Engineer: The target is a PilZ domain-containing protein from an Acidobacteriota bacterium, with this sequence: MHPGSVNLKSESPAHPTNKSDPDRRGATRYYFAAIAEIIDLDKPGELVSVTRDLSTSGCFVKTTTPFPTGTLVRIRITHSGAEFAAIGHVTANVTPTGMGIVFTEIESNDRAILEGWLADPLSNPPD

The starting nanobody, numbered sequentially along its chain, is: QVQLVEYGGGSVQAGGYLRLSCVASGSLSSFKLVGWYRQAPGKERELVASILSSETAKYADSVKGRFTISRDNAKNTVYLQMNSLKPEDTAVYYCAAYSLSGSRAGYWGQGTQVTVSS

In silico complex, binder last:
Amino acid sequence: MHPGSVNLKSESPAHPTNKSDPDRRGATRYYFAAIAEIIDLDKPGELVSVTRDLSTSGCFVKTTTPFPTGTLVRIRITHSGAEFAAIGHVTANVTPTGMGIVFTEIESNDRAILEGWLADPLSNPPD
Amino acid sequence: QVQLVEYGGGSVQAGGYLRLSCVASGSLSSFKLVGWYRQAPGKERELVASILSSETAKYADSVKGRFTISRDNAKNTVYLQMNSLKPEDTAVYYCAAYSLSGSRAGYWGQGTQVTVSS
Repeated sequence: MHPGSVNLKSESPAHPTNKSDPDRRGATRYYFAAIAEIIDLDKPGELVSVTRDLSTSGCFVKTTTPFPTGTLVRIRITHSGAEFAAIGHVTANVTPTGMGIVFTEIESNDRAILEGWLADPLSNPPD
Repeated sequence: QVQLVEYGGGSVQAGGYLRLSCVASGSLSSFKLVGWYRQAPGKERELVASILSSETAKYADSVKGRFTISRDNAKNTVYLQMNSLKPEDTAVYYCAAYSLSGSRAGYWGQGTQVTVSS
């Protein structure tokens, strides 16, 4: 089934939602698919999945087994041969299809990697 | 290598108090998160309290208002003040520290027993 087929008139490719849906924390959010390892620090456990979107302050991770809101996590995102890691927590944005994560502790090198991904036209082409 | 050692466990009656200490052999300030976990017999290990390098603390719902976590980086020590203890708090308490760089595995102490009798 092709969900994108439902909008027929100006058939848009998957647009970055962040161009028209600003983060309440002020960060621009981009559609961004990357492998994410999420470690539950409240109740030891691991989830490996793919992000739906990413900003400098957080991401949304696709999963049918989201962690509860407020769960403290360590997240590692891999893209283009580089790795980003942060401490964060699961936001109130928890749905049957995924969960939002806000990053709360990021080292300078990891912040530079993340910002480079989001600014790179090849990784996040402008519409 | 960083080693963590827990101190201050013991037996107390319900309503009593204990203060646990977690002493690190290396610089505690290099860890983004330090936490206290506990494991009761036959149960999974669970977070009790954690403190970030920013000193923001988080508590399990079952201990909010009764337990306080704090850190003293100068002494490489993290404390857990446990007030109004209940028999349900009986467990082995572990200190753990996590960093973002290098290994993703946490560093864990060997644990200290806390027993609360009714």

Analyst: All structures and binding outcomes here are computer predictions, not measurements.

Engineer: What happens with tyrosine 98 to valine and serine 101 to arginine, both in the binder's CDR3?

Analyst: Predicted affinity is much higher, and this design becomes the template. Val98 rests against target Leu41, as the tyrosine does. Ser101 has no steady partner, whereas Arg101 forms salt bridges with target Glu83 and Asp110. Binder Lys32 also gains salt bridges to target Glu105 and Glu107, while binder Arg104 loses its pairing with target Glu37. Better charge matching plausibly helps, but this design cannot separate the two mutations.

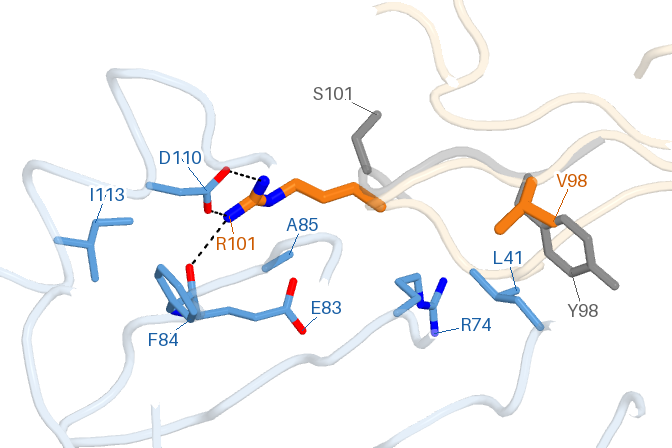
Tyrosine 98 to valine and serine 101 to arginine near target Leu41, Glu83 and Asp110, with old side chains gray, new ones orange and target residues blue. Only one of the repeated predictions is pictured each time, with dashes for its possible hydrogen bonds; a bond that most other predictions lack is treated as absent in the text.

Engineer: And serine 99 to tyrosine, in the same loop?

Analyst: The modelled interface improves, so Tyr99 joins the template. Either residue hydrogen bonds through its backbone to target Arg74, and the ring finds no partner. Elsewhere, binder Lys58 gains packing on target Leu72 while binder Leu100 leaves target Ile87. These shifts don't clearly explain the gain.

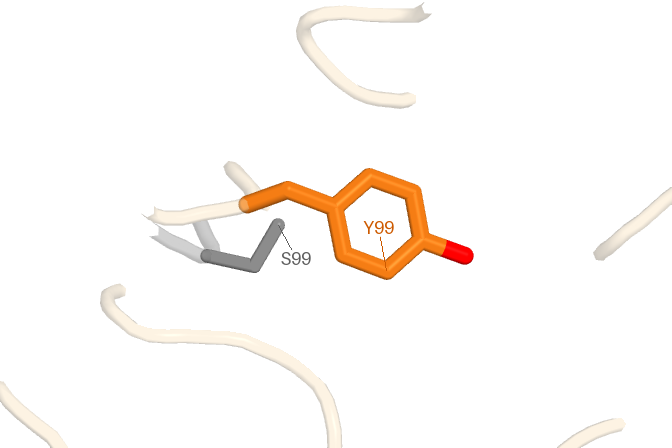
Serine 99 to tyrosine, with no target residue near enough to draw.

Engineer: What about its neighbor, leucine 100 to methionine?

Analyst: That is expected to reduce affinity, so leucine stays. Leu100 lies against target Ala85, Ala86 and Glu107. Methionine keeps the alanines and adds target Arg74 and Ile87, but gives up Glu107, and binder Lys58 slips off target Leu72. Branched leucine may fit this surface better than a flexible chain with a longer reach.

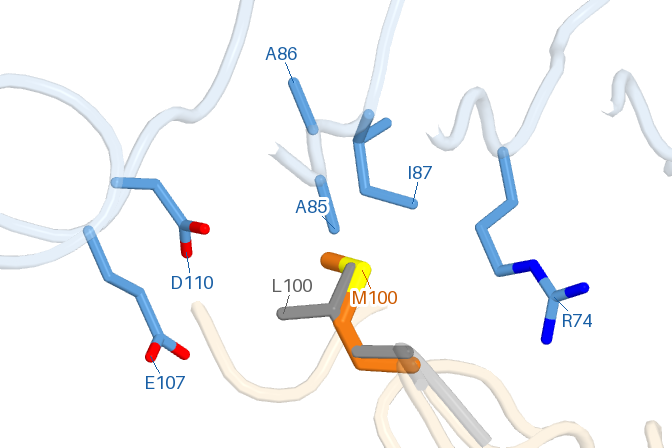
Leucine 100 to methionine beside target Arg74, Ala85, Ala86, Ile87 and Glu107.

Engineer: In CDR2, how do threonine 56 to histidine and lysine 58 to arginine fare together?

Analyst: The pair is predicted to be very damaging and is not kept. Like threonine, His56 only grazes target Glu105. Arg58 reproduces lysine's salt bridge to target Asp42, hydrogen bond to the Gly70 backbone and packing on Leu72. The contacts leave the drop unexplained.

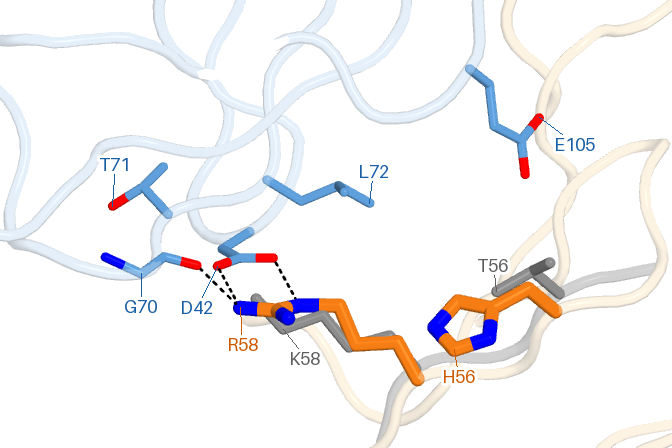
Threonine 56 to histidine and lysine 58 to arginine, with target Asp42, Gly70, Leu72 and Glu105.

Engineer: Serine 54 to alanine, also in CDR2?

Analyst: Predicted affinity falls sharply, and the template keeps serine. Its hydrogen bond to target Glu105 disappears, leaving Ala54 without a steady contact, and binder Leu33 comes away from target Leu41. The mutation removes only a hydroxyl, which suggests that this small donor to the carboxylate matters.

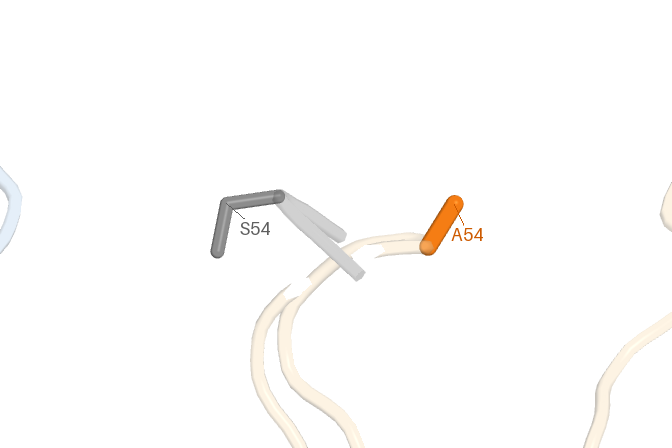
Serine 54 to alanine, with no target residue within drawing range.

Engineer: What does leucine 52 to valine do in that loop?

Analyst: The modelled interface deteriorates badly, so Leu52 remains. Leucine packs against target Ile87, while the shorter valine meets target Glu105 instead. Binder Leu33 also trades target Leu41 for Leu72. Hydrophobic character alone seems insufficient here, and leucine's length and shape probably count too.

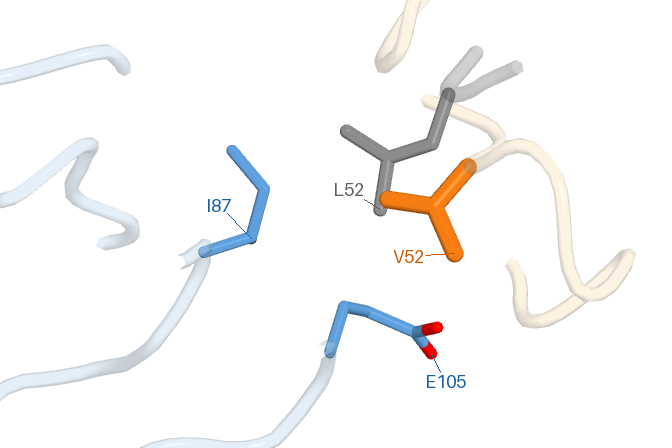
Leucine 52 to valine near target Ile87 and Glu105.

Engineer: Suppose we combine leucine 52 to arginine with arginine 101 to lysine.

Analyst: This is expected to reduce affinity greatly, and both are dropped. No reliable binding pose emerges, so the new contacts are unknown. The design puts a charge where leucine meets target Ile87 and alters the group that pairs with target Glu83 and Asp110. Either could be responsible.

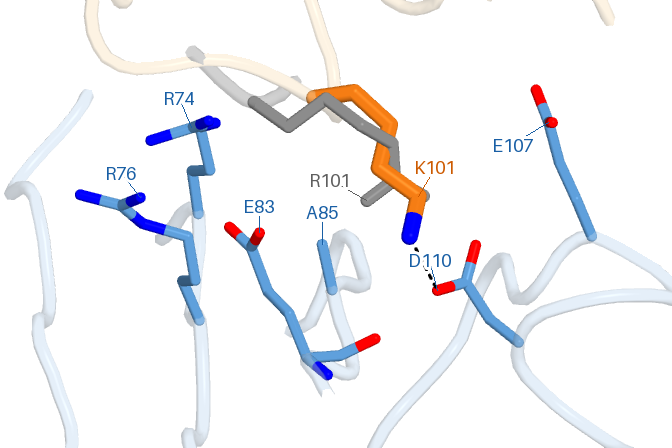
Arginine 101 to lysine, one mutation of the pair, near target Glu83 and Asp110.

Engineer: How about lysine 32 to arginine, in CDR1?

Analyst: It is predicted to be severely damaging, and lysine stays. Lys32 packs on target Ile87 and forms salt bridges with target Glu105 and Glu107. With arginine, the binder cannot be placed with confidence. The charge is unchanged, so the broader guanidinium group may fit poorly where a slim amine works.

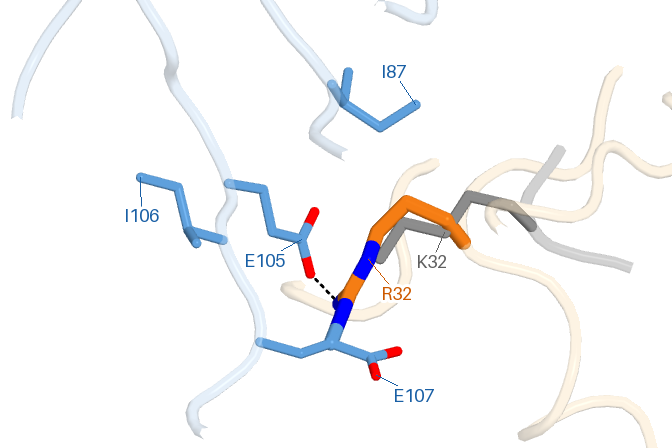
Lysine 32 to arginine beside target Ile87, Glu105 and Glu107.

Engineer: And next door, leucine 33 to threonine?

Analyst: Predicted affinity is far lower, leaving the template as it is. Leu33 makes a hydrophobic contact with target Leu41, and the threonine design has no dependable pose. A shorter, polar side chain would plausibly cover that leucine poorly.

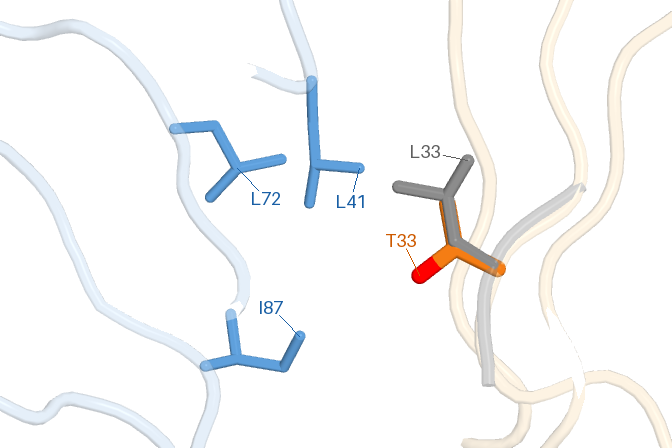
Leucine 33 to threonine, overlaid on the template's pose near target Leu41, Leu72 and Ile87.

Engineer: Back in CDR3, what about valine 98 to tyrosine, the starting residue?

Analyst: That is expected to enhance affinity, and it becomes the template. Valine touches only target Leu41, while the larger ring covers Ile39 as well. Binder Leu100 and Ser103 gain backbone hydrogen bonds to target Arg76, and binder Arg104 recovers its salt bridge to target Glu37. The ring may help seat the whole loop. This also suggests that the first design's gain comes from Arg101.

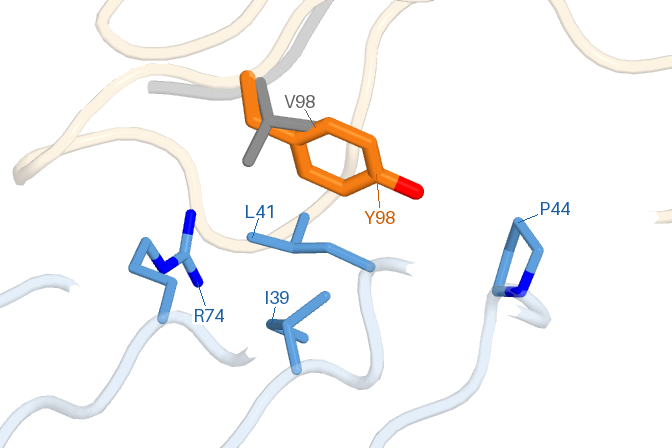
Valine 98 to tyrosine beside target Ile39 and Leu41.

Engineer: What follows from leucine 52 to glutamate with serine 54 to glycine?

Analyst: The modelled interface deteriorates strongly, and neither is adopted. Glu52 still touches target Ile87 and adds a hydrogen bond to target Thr104, but sits close to the like charge of target Glu105. Gly54 loses serine's hydrogen bond to that glutamate, and binder Tyr98 leaves target Ile39. Repulsion and the missing donor could each contribute.

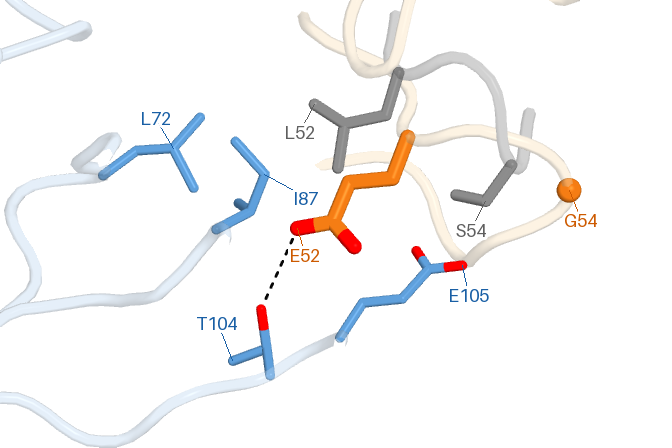
Leucine 52 to glutamate and serine 54 to glycine, with target Ile87, Thr104 and Glu105.

Engineer: Tyrosine 98 to glycine together with leucine 100 to arginine?

Analyst: Predicted affinity drops steeply, so the template stands. No trustworthy pose is available to inspect. Glycine removes the ring covering target Ile39 and Leu41, and arginine brings a charge to the position facing target Ala85 and Ala86. Both could disrupt nonpolar packing, in unknown shares.

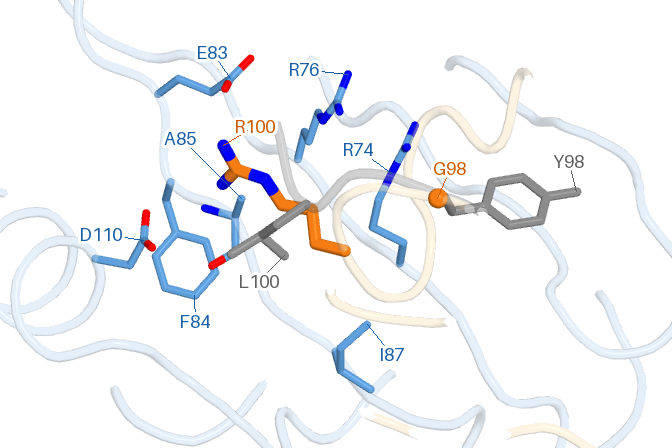
Tyrosine 98 to glycine and leucine 100 to arginine, overlaid on the template's pose near target Arg74, Arg76, Ala85 and Ile87.

Engineer: And tyrosine 98 to proline with arginine 104 to glutamine, both in CDR3?

Analyst: That combination is predicted to be highly damaging and is set aside. The pose is again too uncertain to read. Proline removes the aromatic ring and constrains the backbone, while neutral glutamine cannot reproduce arginine's salt bridges to target Glu37 and Glu46. This design doesn't show which matters more.

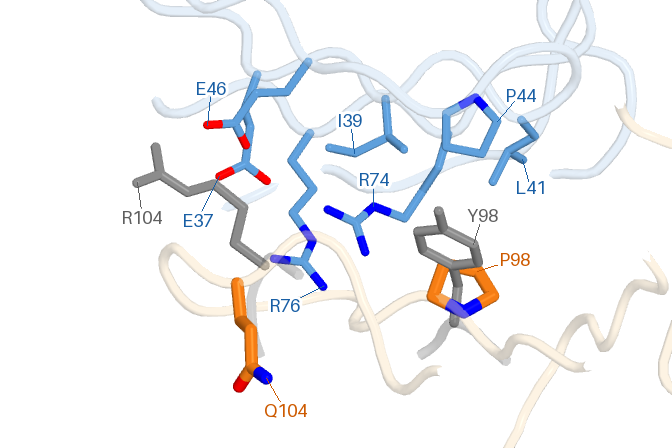
Tyrosine 98 to proline and arginine 104 to glutamine, overlaid on the template's pose near target Glu37, Ile39, Leu41 and Glu46.

Engineer: What about arginine 104 to serine alone?

Analyst: It is predicted to be tolerated, with about the same affinity, and the template retains arginine. Ser104 gives up the salt bridges but hydrogen bonds to target Glu46 and packs on target Ile39. The CDR3 backbone loses its bonds to target Arg76, while binder Gly102 gains a bond to target Arg74. Positive charge appears dispensable here, which casts suspicion on Pro98 in the previous design.

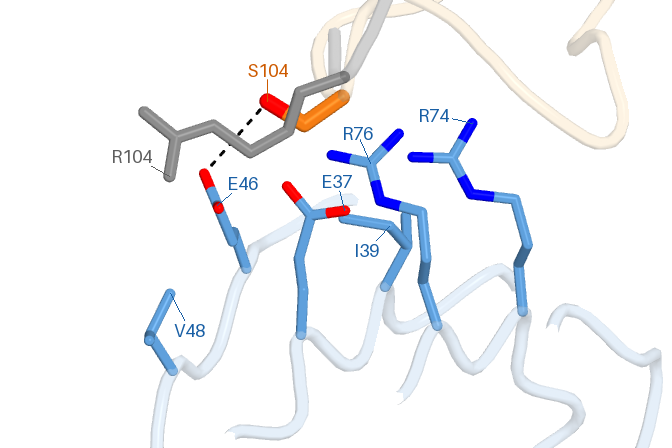
Arginine 104 to serine among target Glu37, Ile39, Glu46, Arg74 and Arg76.

Engineer: Returning to CDR2, leucine 52 to proline?

Analyst: Expected affinity is much lower, and leucine is kept. Pro52 loses the packing on target Ile87 and merely brushes target Glu105. Binder Leu100 picks up Ile87, but binder Tyr98 loses target Ile39. Like valine, proline may lack the necessary reach, and it could also distort the loop.

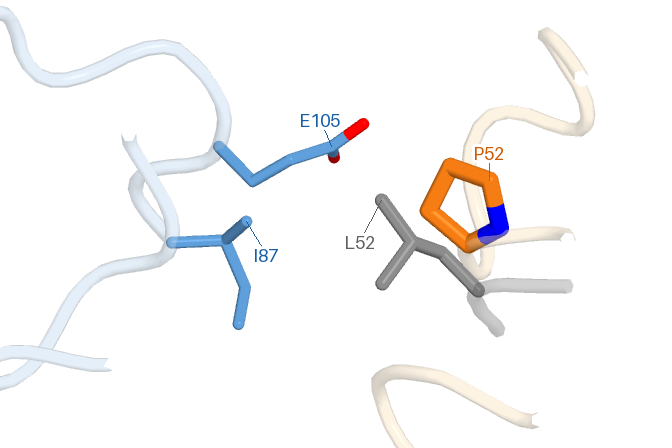
Leucine 52 to proline near target Ile87 and Glu105.

Engineer: How does lysine 58 to arginine do by itself?

Analyst: Predicted affinity is essentially unchanged, so the template keeps lysine. Either side chain pairs with target Asp42, hydrogen bonds to the Gly70 backbone and lies against Leu72. That points to His56 as the likely problem in the earlier pair, although the template has since changed at position 98.

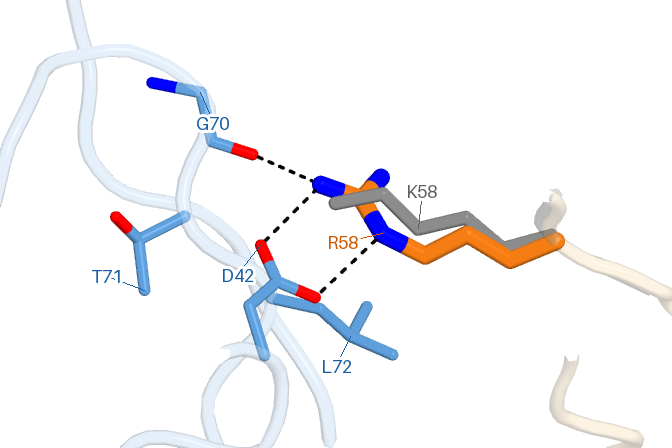
Lysine 58 to arginine beside target Asp42, Gly70 and Leu72.

Engineer: What of lysine 32 to asparagine, combined with serine 103 to glycine in CDR3?

Analyst: The modelled interface deteriorates markedly, and both are discarded. Asn32 hydrogen bonds to target Glu107 but lacks lysine's salt bridges and its packing on target Ile87. The backbone bond at binder position 103 moves from target Arg76 to Arg74, and binder Tyr98 leaves target Ile39. Lost charge is a plausible cause, though a looser CDR3 may contribute.

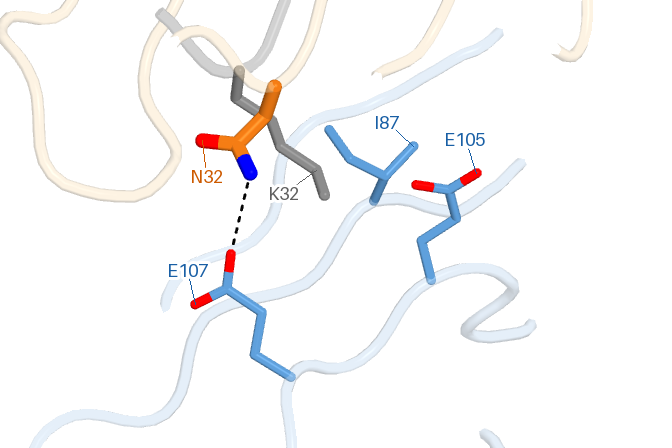
Lysine 32 to asparagine, one mutation of the pair, near target Ile87, Glu105 and Glu107.

Engineer: And lysine 32 to tyrosine?

Analyst: That is expected to reduce affinity substantially, so Lys32 stays. The ring packs on target Ile87 and Glu105 but cannot form salt bridges. Binder Leu52 shifts from Ile87 to Glu105, and binder Tyr98 loses target Ile39. Taken with the arginine and asparagine designs, this suggests the site needs both lysine's charge and its slender shape.

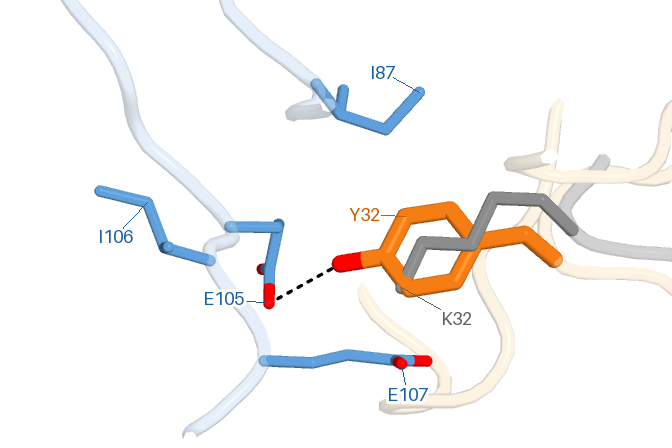
Lysine 32 to tyrosine beside target Ile87, Glu105 and Glu107.

Engineer: Which design is best overall?

Analyst: The one carrying serine 99 to tyrosine and serine 101 to arginine, with Tyr98 restored. Its predicted affinity is far higher than the starting design's, and its modelled interface is confident. The sequence is: QVQLVEYGGGSVQAGGYLRLSCVASGSLSSFKLVGWYRQAPGKERELVASILSSETAKYADSVKGRFTISRDNAKNTVYLQMNSLKPEDTAVYYCAAYYLRGSRAGYWGQGTQVTVSS

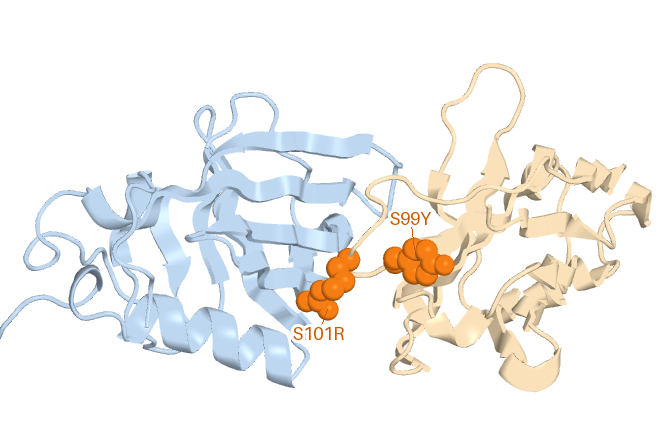
The final complex, with the target pale blue, the binder pale orange and the side chains that differ from the start as orange spheres.

Engineer: What does this target want from a binder?

Analyst: The predictions favor well-matched partners for its acidic residues. That means binder Lys32 at target Glu105 and Glu107, the hydroxyl of binder Ser54 at Glu105, and binder Arg101 toward target Asp110. Binder position 58 accepts lysine or arginine against target Asp42, and position 104 accepts arginine or serine near target Glu46.

They also favor fitted hydrophobic packing: binder Leu33 on target Leu41, Tyr98 across target Ile39 and Leu41, Leu52 on target Ile87, and Leu100 on target Ala85 and Ala86. Binder Tyr99 is preferred to serine for unclear reasons. In the model, the CDR3 backbone bonds to target Arg74 and Arg76, while framework Tyr37 and Leu47, never varied, hold the target's loop at Leu41 and Asp42.

The predictions argue against shortening binder Leu33, Leu52 or Tyr98, removing the Ser54 hydroxyl, or replacing Lys32 or Leu100, even with a similar residue. With less certainty, they disfavor histidine at binder position 56 and negative charge beside target Glu105.